Mutations in a minibinder against the MetE C-terminal domain

The binder covers a surface of loops, short helical stretches and strand residues on an actinomycete protein containing a cobalamin-independent methionine synthase (MetE) C-terminal/archaeal domain. All structures and rankings described here come from computation, and none has been measured.

Target sequence: MSEKRRERPWGPAAASGIGSMPGTDAREAARTVLGSLDAPEHLPHLPELPARGPGADMLGRTAGLLAELYVQLEPSGWRIADRPGRDTRRARSWLGEDLDALEEFTQGYGQQDPARAGLKVSVVGPWTLAAGLQRRSGEAMLGDPGACRDLAASLAEGLAAHLAEVRKRVPDARIVLQLDEPSLTSVLTGSVRTASGYRTYPAVDRAVVEGTLRELIGAHDGPVVVHSCAPRVPVALLRRAGAAGISLDLALLTEREEEPVAEALEAGVALFAGVVPTVEPETGALSDPAGSVGGVRSLWRRLGLSPGLLAESVVVTPACGLAGASPAYAREALRRSVRAARSLADNPT

Starting binder, 86 residues: MLEELARRIAEAIREFAKREDLPATINEVPLPDGWHSLTVRIGGSLFIVRIDDDGRVYLVLQHRNTEATEELRERLREIIEEVLRS

The two are predicted to dock like this:
């Protein structure tokens, strides 16, 4: 494993976003993310703007990156196509605009503190892609082991090209890859429904799921974070697959995940703790940023972990992506993440 | 008109959310190419609806964070189809 995979270009006392931002203006999103997370310890990210419509959504955006596979949008969702068409071109065009905006707002990024010049770049992981993309028949690619292998290979190649382009545009950045896997637990438990909705695809063997993830994670020369804001994140599997960080909604964590989380933390895996709400409460008031991380402190105490490791092991994030928030609240959510991260560092107990 | 269709879809989804006692936020996003997008946050899930310039409507899931996300997707699809028939 390369030295770059073990080094954290963030922290201690780090905050980050998840990926999606509200609105359709790539420059405004980049200004907000890079401006809110501008201190060296924080981990800014390439914003995603799903409000632009299908092609900018998580599945379509990543599908536009695939090598030798194309997609078109059907009333039932995203489907594999034989040729690049309007939907593939749109996804690629919007991604190009996002990269243009990223480059604009990262001029000189990392020159003063190269060790802390982290930049998080997100794509959808192979298993959520397999669950969400349809073969020509209308059934998910997940239902065909050969299709799953082809998809994983296509993603690996397309991702490598995408990350190379990011490196060209932001040459001093230390790229942290995020794999979004909100369907991973459903894939493991056999809960992904067929096109009819009356049946589910069989659970995929845990070793196959882990092996596919391990191969993709191992291909990146740098840290990989796996994110899911779905319930029952398979923490132990992600640690074994080589994740450098696990990003989740802390409110959804149950006692079942606590020992796997402790084992991951003790193995040097960072916890990206999603704790800041993704929509403004109707009362208009949020709890004190210190209150936002009370759940992190309680978890640490229950697990018997050293308070001295808290600020370096935990990155504070919103609970999930911010695409459903107002622009004003998205800025506030990132600001609160920053303040909450400082609170953990100042008061680890 | 596409604006009217988007509004009708948004209203139908809001009525559904009320009946089911689900928190929902729906934003209309007009786009330069003469088509519309809706962002639909409902029950903790986020969906994107596209209305094409020819009146076709598409639904995609942006992220999952509830056990009922697949059921919501099917219900939203049914609602959209009903609006299109009327």
């Amino acid at each position: 494993m390369s030295e770059k995979r073990r080094e954290r270009p963030w922290g201690p006392a780090a905050a980050s976003g998840i990926g999606s931002m509200p609105g359709t203006d790539a420059r405004e999103a980049a200004r907000t993310v890079l401006g809110s997370l501008d201190a060296p310890e924080h981990l800014p990210h390439l914003p995603e703007l799903p409000a632009r419509g299908p092609g900018a959504d998580m599945l379509g955006r990543t599908a536009g990156l695939l090598a030798e596979l194309y997609v078109q949008l059907e009333p039932s969702g995203w489907r594999i196509a034989d040729r690049p068409g309007r939907d593939t071109r749109r996804a690629r065009s919007w991604l190009g605009e996002d990269l243009d905006a990223l480059e604009e707002f990262t001029q000189g990024y990392g020159q003063q503190d190269p060790a802390r010049a982290g930049l998080k770049v997100s794509v959808v992981g192979p298993w959520t892609l397999a669950a969400g993309l349809q073969r020509r028949s209308g059934e998910a690619m997940l239902g065909d082991p050969g299709a799953c292998r082809d998809l994983a290979a296509s993603l690996a190649e397309g991702l490598a090209a995408h990350l190379a382009e990011v490196r060209k545009r932001v040459p001093d950045a230390r790229i942290v890859l995020q794999l979004d896997e909100p369907s991973l637990t459903s894939v493991l438990t056999g809960s992904v429904r067929t096109a009819s909705g009356y049946r589910t695809y069989p659970a995929v063997d845990r070793a196959v799921v882990e092996g596919t993830l391990r191969e993709l994670i191992g291909a990146h020369d740098g840290p990989v974070v796996v994110h899911s804001c779905a319930p029952r994140v398979p923490v132990a599997l992600l640690r074994r697959a080589g994740a450098a960080g696990i990003s989740l909604d802390l409110a959804l964590l149950t006692e079942r995940e606590e020992e796997p989380v402790a084992e991951a933390l003790e193995a040097g895996v960072a916890l990206f703790a999603g704790v800041v709400p993704t929509v403004e409460p109707e009362t208009g008031a949020l709890s004190d940023p210190a209150g936002s991380v009370g759940g992190v402190r309680s978890l640490w105490r229950r697990l018997g972990l050293s308070p001295g490791l808290l600020a370096e092991s935990v990155v504070v994030t919103p609970a999930c992506g911010l695409a459903g928030a107002s622009p004003a609240y998205a800025r506030e959510a990132l600001r609160r993440s920053v303040r909450a991260a400082r609170s953990l560092a100042d008061n680890p107990t | 008109m596409l604006e009217e269709l988007a509004r009708r879809i948004a209203e139908a989804i809001r009525e559904f959310a009320k009946r089911e006692d689900l928190p929902a936020t729906i934003n209309e996003v007009p786009l330069p190419d003469g088509w519309h997008s809706l962002t639909v946050r409902i029950g903790g899930s986020l969906f994107i609806v596209r209305i094409d310039d020819d009146g076709r409507v598409y639904l995609v899931l942006q992220h999952r964070n509830t056990e009922a996300t697949e059921e919501l997707r099917e219900r939203l699809r049914e609602i959209i189809e009903e609006v299109l028939r009327s």

At the outset, the binder's sheet lies across target residues P50 to M58 and reaches L73 to W78, while a binder loop approaches target S183, C229 and C320. Every mutation is in the binder, and each variant is built on and compared with the current lead, initially the starting sequence.

The first variant, S37->N with R77->K, ranks better. On the binder's second strand, serine hydrogen-bonds to the backbone of target A51, whereas the longer asparagine also reaches that of R52. In the second helix, K77 gives up arginine's hydrogen bond to the target S76 backbone, and binder D52 loses its salt bridge to target R86. The added backbone bond may outweigh these losses, though neither mutation is tested alone. Both are carried forward.

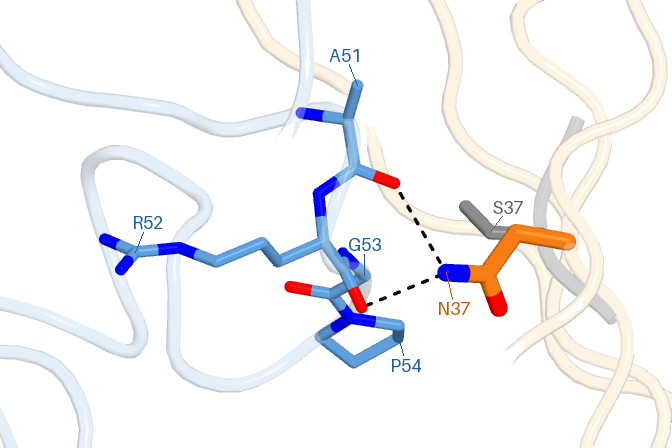
S37->N beside target A51, R52, G53 and P54, with the old side chain gray, the new one orange and target residues blue. Here and below, any dashes link polar atoms that lie close in one sampled model; a bond that most other predictions lack is treated as absent in the text.

Combining L31->Q and V57->G leaves the ranking about the same. Glutamine, on the first strand, rests against target R52, which leucine only grazes. On the fourth strand, valine has no lasting target contact and glycine merely brushes target P75. These peripheral changes seem to matter little, and neither is kept.

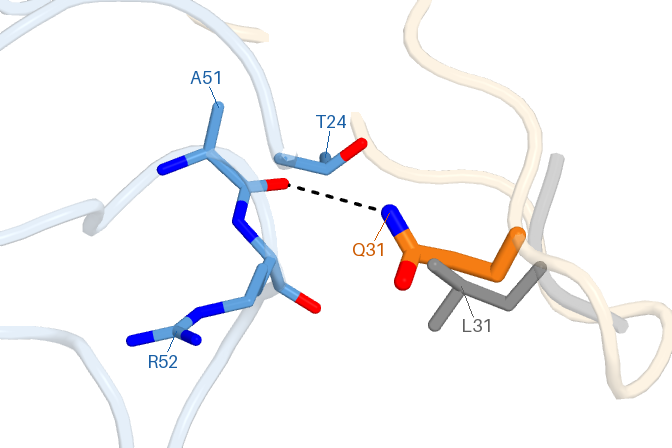
L31->Q with target T24, A51 and R52.

With V29->M and N65->F, the design ranks far worse. Position 29, on the first strand, trades faint contact with target T24 and A51 for faint contact with R52. In the loop, asparagine only skims target A230, while phenylalanine presses against M58 and P182. The binder moves on the target, and its N37 loses the bond to target A51. The ring may find room only by displacing the sheet, although methionine could contribute.

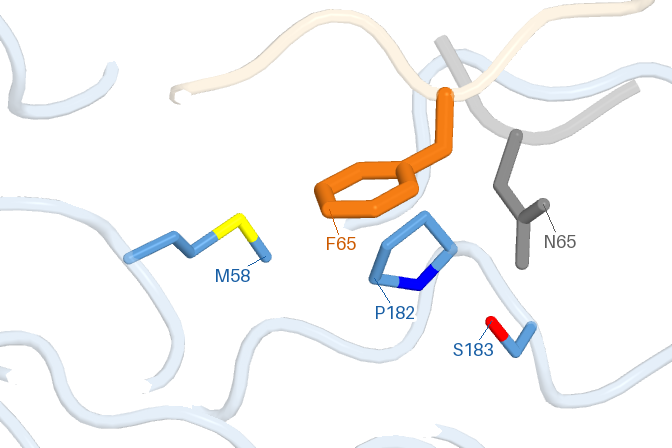
N65->F with target M58, P182 and S183.

The pair I48->Q and R64->W also ranks far worse. Isoleucine on the third strand lies against target P50 and G53, a nonpolar contact that glutamine largely abandons. Tryptophan replaces the loop arginine's light touch on target C229 with contact at M58 and P182. The binder is again repositioned, and its N37 loses both backbone bonds. Either a polar group in the sheet contact or bulk in the loop could be responsible.

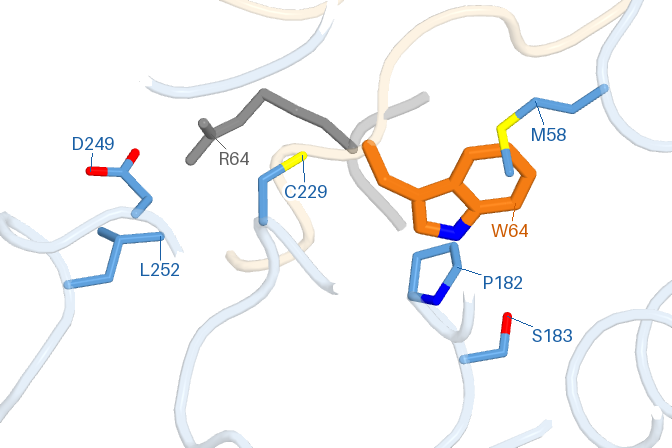
R64->W with target M58, P182, S183, C229, D249 and L252.

L31->W together with L46->Y makes no appreciable difference to the ranking. Tryptophan extends a marginal contact with target R52 into a patch spanning T24, R52 and W94. Tyrosine, on the third strand, keeps leucine's contact with target A323 and G324 and adds P50. Covering more surface brings no net benefit here, and the current lead stands.

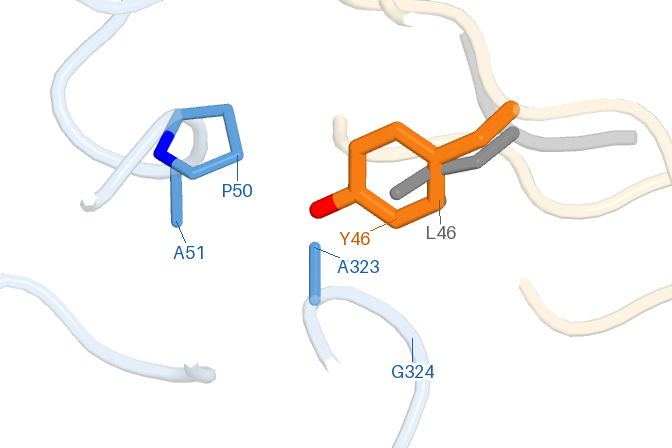
L46->Y with target P50, A51, A323 and G324.

The variant carrying Y58->W and N65->Y ranks worse. On the fourth strand, tryptophan meets the same target residues as tyrosine, L73, E74 and P75. The new loop tyrosine lies against target C229 and C320, where asparagine only skims A230. This setback again involves a ring at binder position 65, suggesting that aromatics suit it poorly, but the larger residue at 58 may share the cost.

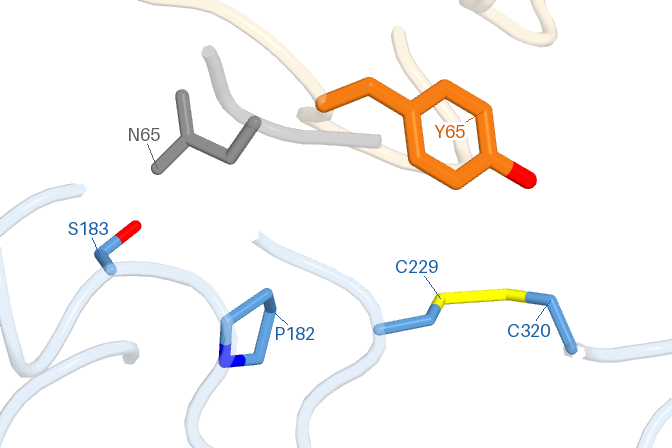
N65->Y with target P182, S183, C229 and C320.

Introducing R50->Y and E70->Q gives a design that ranks better. The third-strand arginine touches target P54 and forms a salt bridge with D87. Tyrosine instead lies along target G53, P54 and D57 and hydrogen-bonds to the backbone of P50 and G53, plausibly because it offers both a flat ring and a hydroxyl. In the second helix, glutamate has no stable partner, whereas glutamine's amide bonds to the backbone of target S191 and R193, and it also rests against R193.

Either mutation may explain the gain, which comes despite the loss of binder N37's bond to target R52 and binder D33's salt bridge to target R90. This variant becomes the current lead.

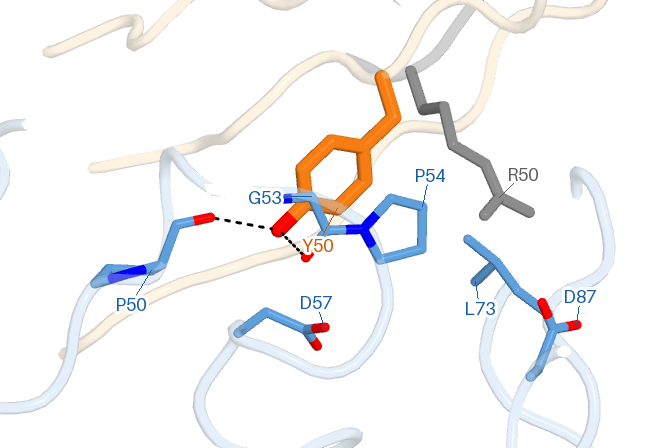
R50->Y with target P50, G53, P54, D57, L73 and D87.

When L31->D accompanies L46->Y, the ranking is essentially unchanged. Aspartate loses leucine's contact with target R52 and forms no salt bridge in its place. Tyrosine retains target G324 but not A323. Both binder positions appear tolerant, and neither mutation is adopted.

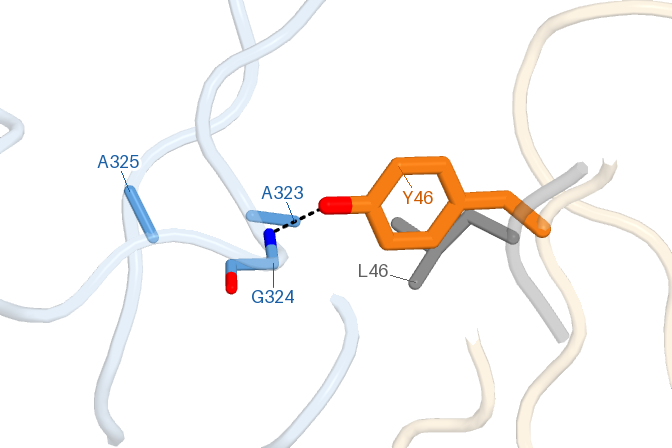
L46->Y with target A323, G324 and A325.

S45->R with R64->P ranks worse. Neither serine nor arginine at third-strand position 45 engages the target, and proline keeps the loop arginine's contacts with target C229 and A230. The neighboring binder H63, however, loses its hydrogen bond to target S20. Proline's constrained backbone may distort the loop, though an indirect effect of R45 cannot be excluded.

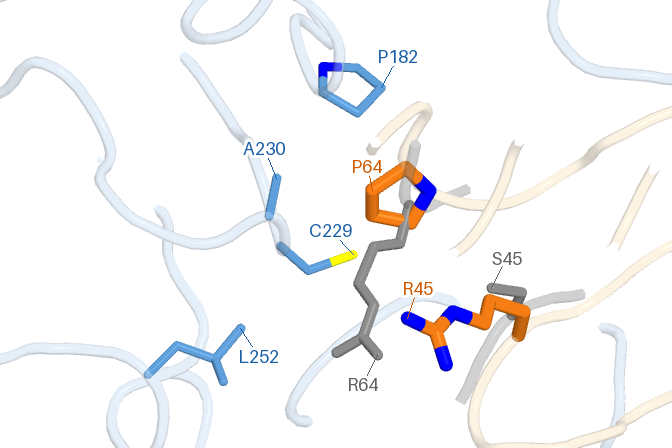
R64->P and S45->R, with target P182, C229, A230 and L252.

A variant with Y50->L and V60->A ranks far worse. Leucine still meets target G53 and P54, but loses D57 and cannot make tyrosine's hydrogen bonds. On the adjacent strand, alanine scarcely reaches target D57, against which valine sits. Binder W35 also loses target P54, and binder Y58 loses target E74 and P75. Shrinking both side chains probably undermines the center of the sheet contact.

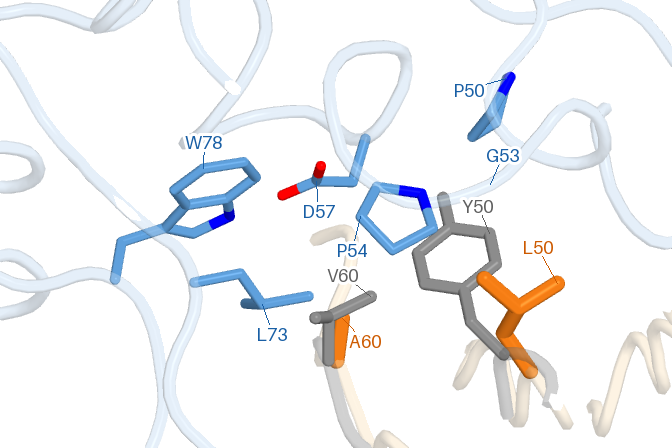
Y50->L and V60->A with target P50, G53, P54, D57, L73 and W78.

Mutating the second strand with W35->F and T39->W yields a design that ranks worse. Phenylalanine preserves the contact with target P54. Threonine lightly touches target A51 and A323, whereas tryptophan covers these along with P50 and G324. Meanwhile binder L46 loses target A323 and G324, and binder I48 loses target P50. The large ring thus seems to displace its neighbors, although its effect is not separated from that of F35.

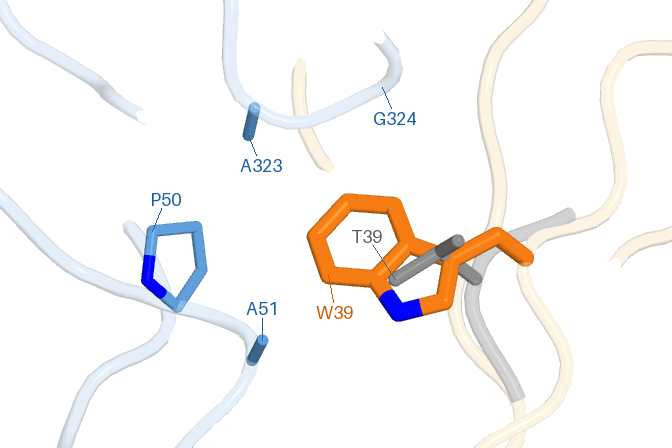
T39->W with target P50, A51, A323 and G324.

T66->D combined with E74->F ranks better. Aspartate keeps the loop threonine's contact with target P231, and nearby binder N65 gains contact with target P182. In the second helix, glutamate has no persistent contact, while phenylalanine lies across target R193, A195, S196 and G197. These mostly small residues could offer a ring a shallow resting place, but a subtler loop effect of D66 is also possible. Both mutations enter the current lead.

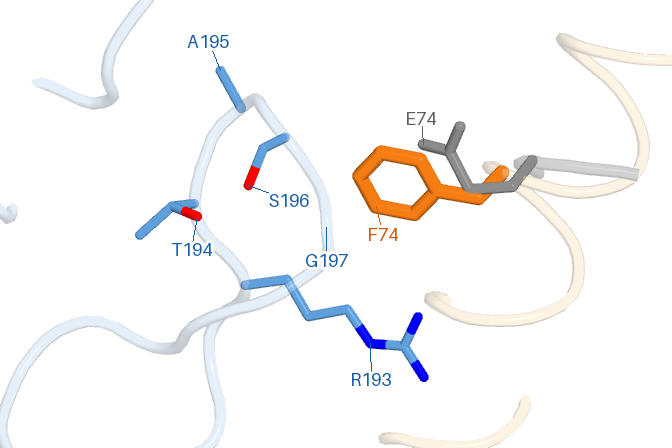
E74->F with target R193, T194, A195, S196 and G197.

V60->L and N65->Q together rank level with the current lead. Leucine keeps valine's contact with target D57 and adds L73. Glutamine, also an amide, reproduces asparagine's contact with target P182 and hydrogen bond to S183. Elsewhere, binder Y50 gains a bond to the target D57 backbone and binder Q70 loses its bond to target S191, so gains and losses may cancel. Neither mutation is retained.

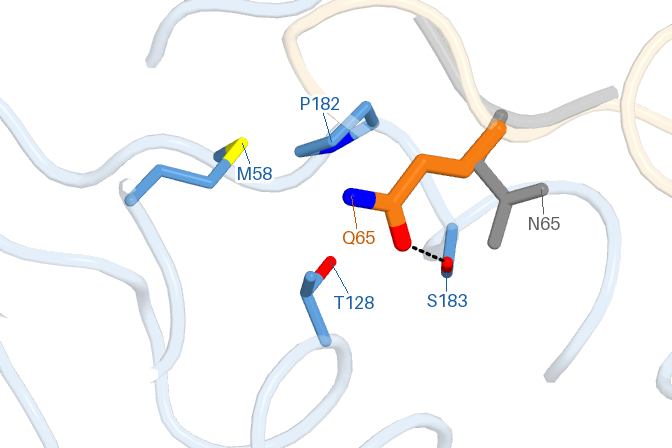
N65->Q with target M58, T128, P182 and S183.

Pairing V60->L with F74->V likewise leaves the ranking about where it was. Leucine again meets target D57 and L73, while valine reduces phenylalanine's broad contact to a light touch on target R193 and G197. The ring therefore looks dispensable, unless L60 compensates for it. The earlier gain may owe something to D66 or simply to removing the binder's glutamate at 74. The current lead stays.

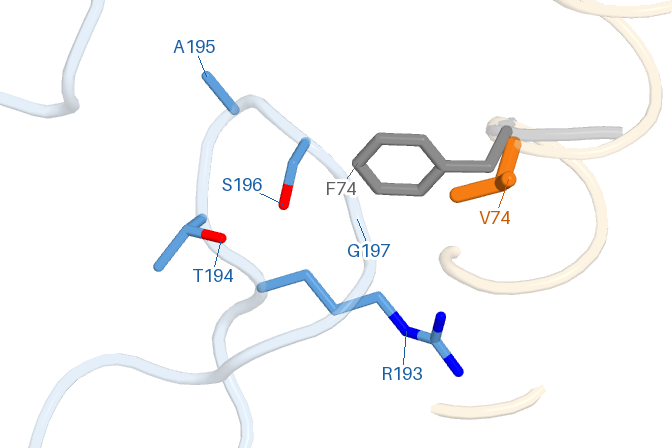
F74->V with target R193, T194, A195, S196 and G197.

The best design overall carries S37->N, R50->Y, T66->D, E70->Q, E74->F and R77->K. It ranks far better than the starting binder, and its interface is predicted with confidence.

Final sequence: MLEELARRIAEAIREFAKREDLPATINEVPLPDGWHNLTVRIGGSLFIVYIDDDGRVYLVLQHRNDEATQELRFRLKEIIEEVLRS

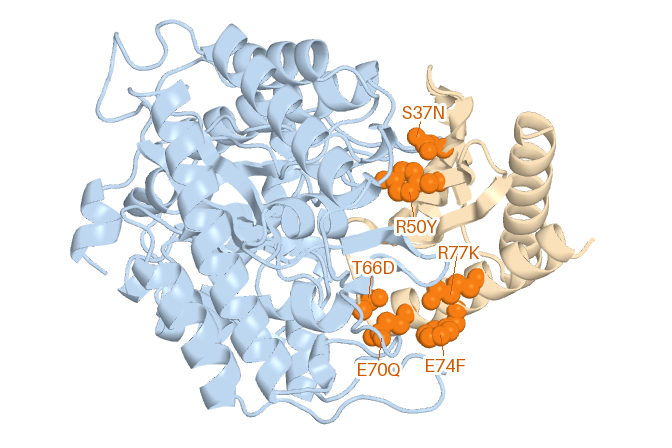
The final complex, with the target pale blue, the binder pale orange and side chains that differ from the start as orange spheres.

For this target, the predictions favor close contact with its P50 to D57 segment and hydrogen bonds to exposed backbone. On the binder's sheet, that means an amide at 37, a nonpolar residue at 48, tyrosine at 50 and valine or leucine at 60, flanked by W35 and Y58. In the loop, they favor keeping H63 by target S20, R64 by target C229 and A230, an amide at 65 by target P182 and S183, and D66 by target P231. On the helix, they favor Q70 bonded to the target's S191 and R193 backbone and an uncharged residue at 74, not necessarily aromatic. Binder positions 31 and 46 tolerate the substitutions tried.

The predictions disfavor variants with aromatics at binder positions 64 or 65, proline at 64, tryptophan at 39, glutamine at 48, or smaller side chains at 50 and 60 together. Since mutations always come in pairs, each preference for an individual position remains an inference.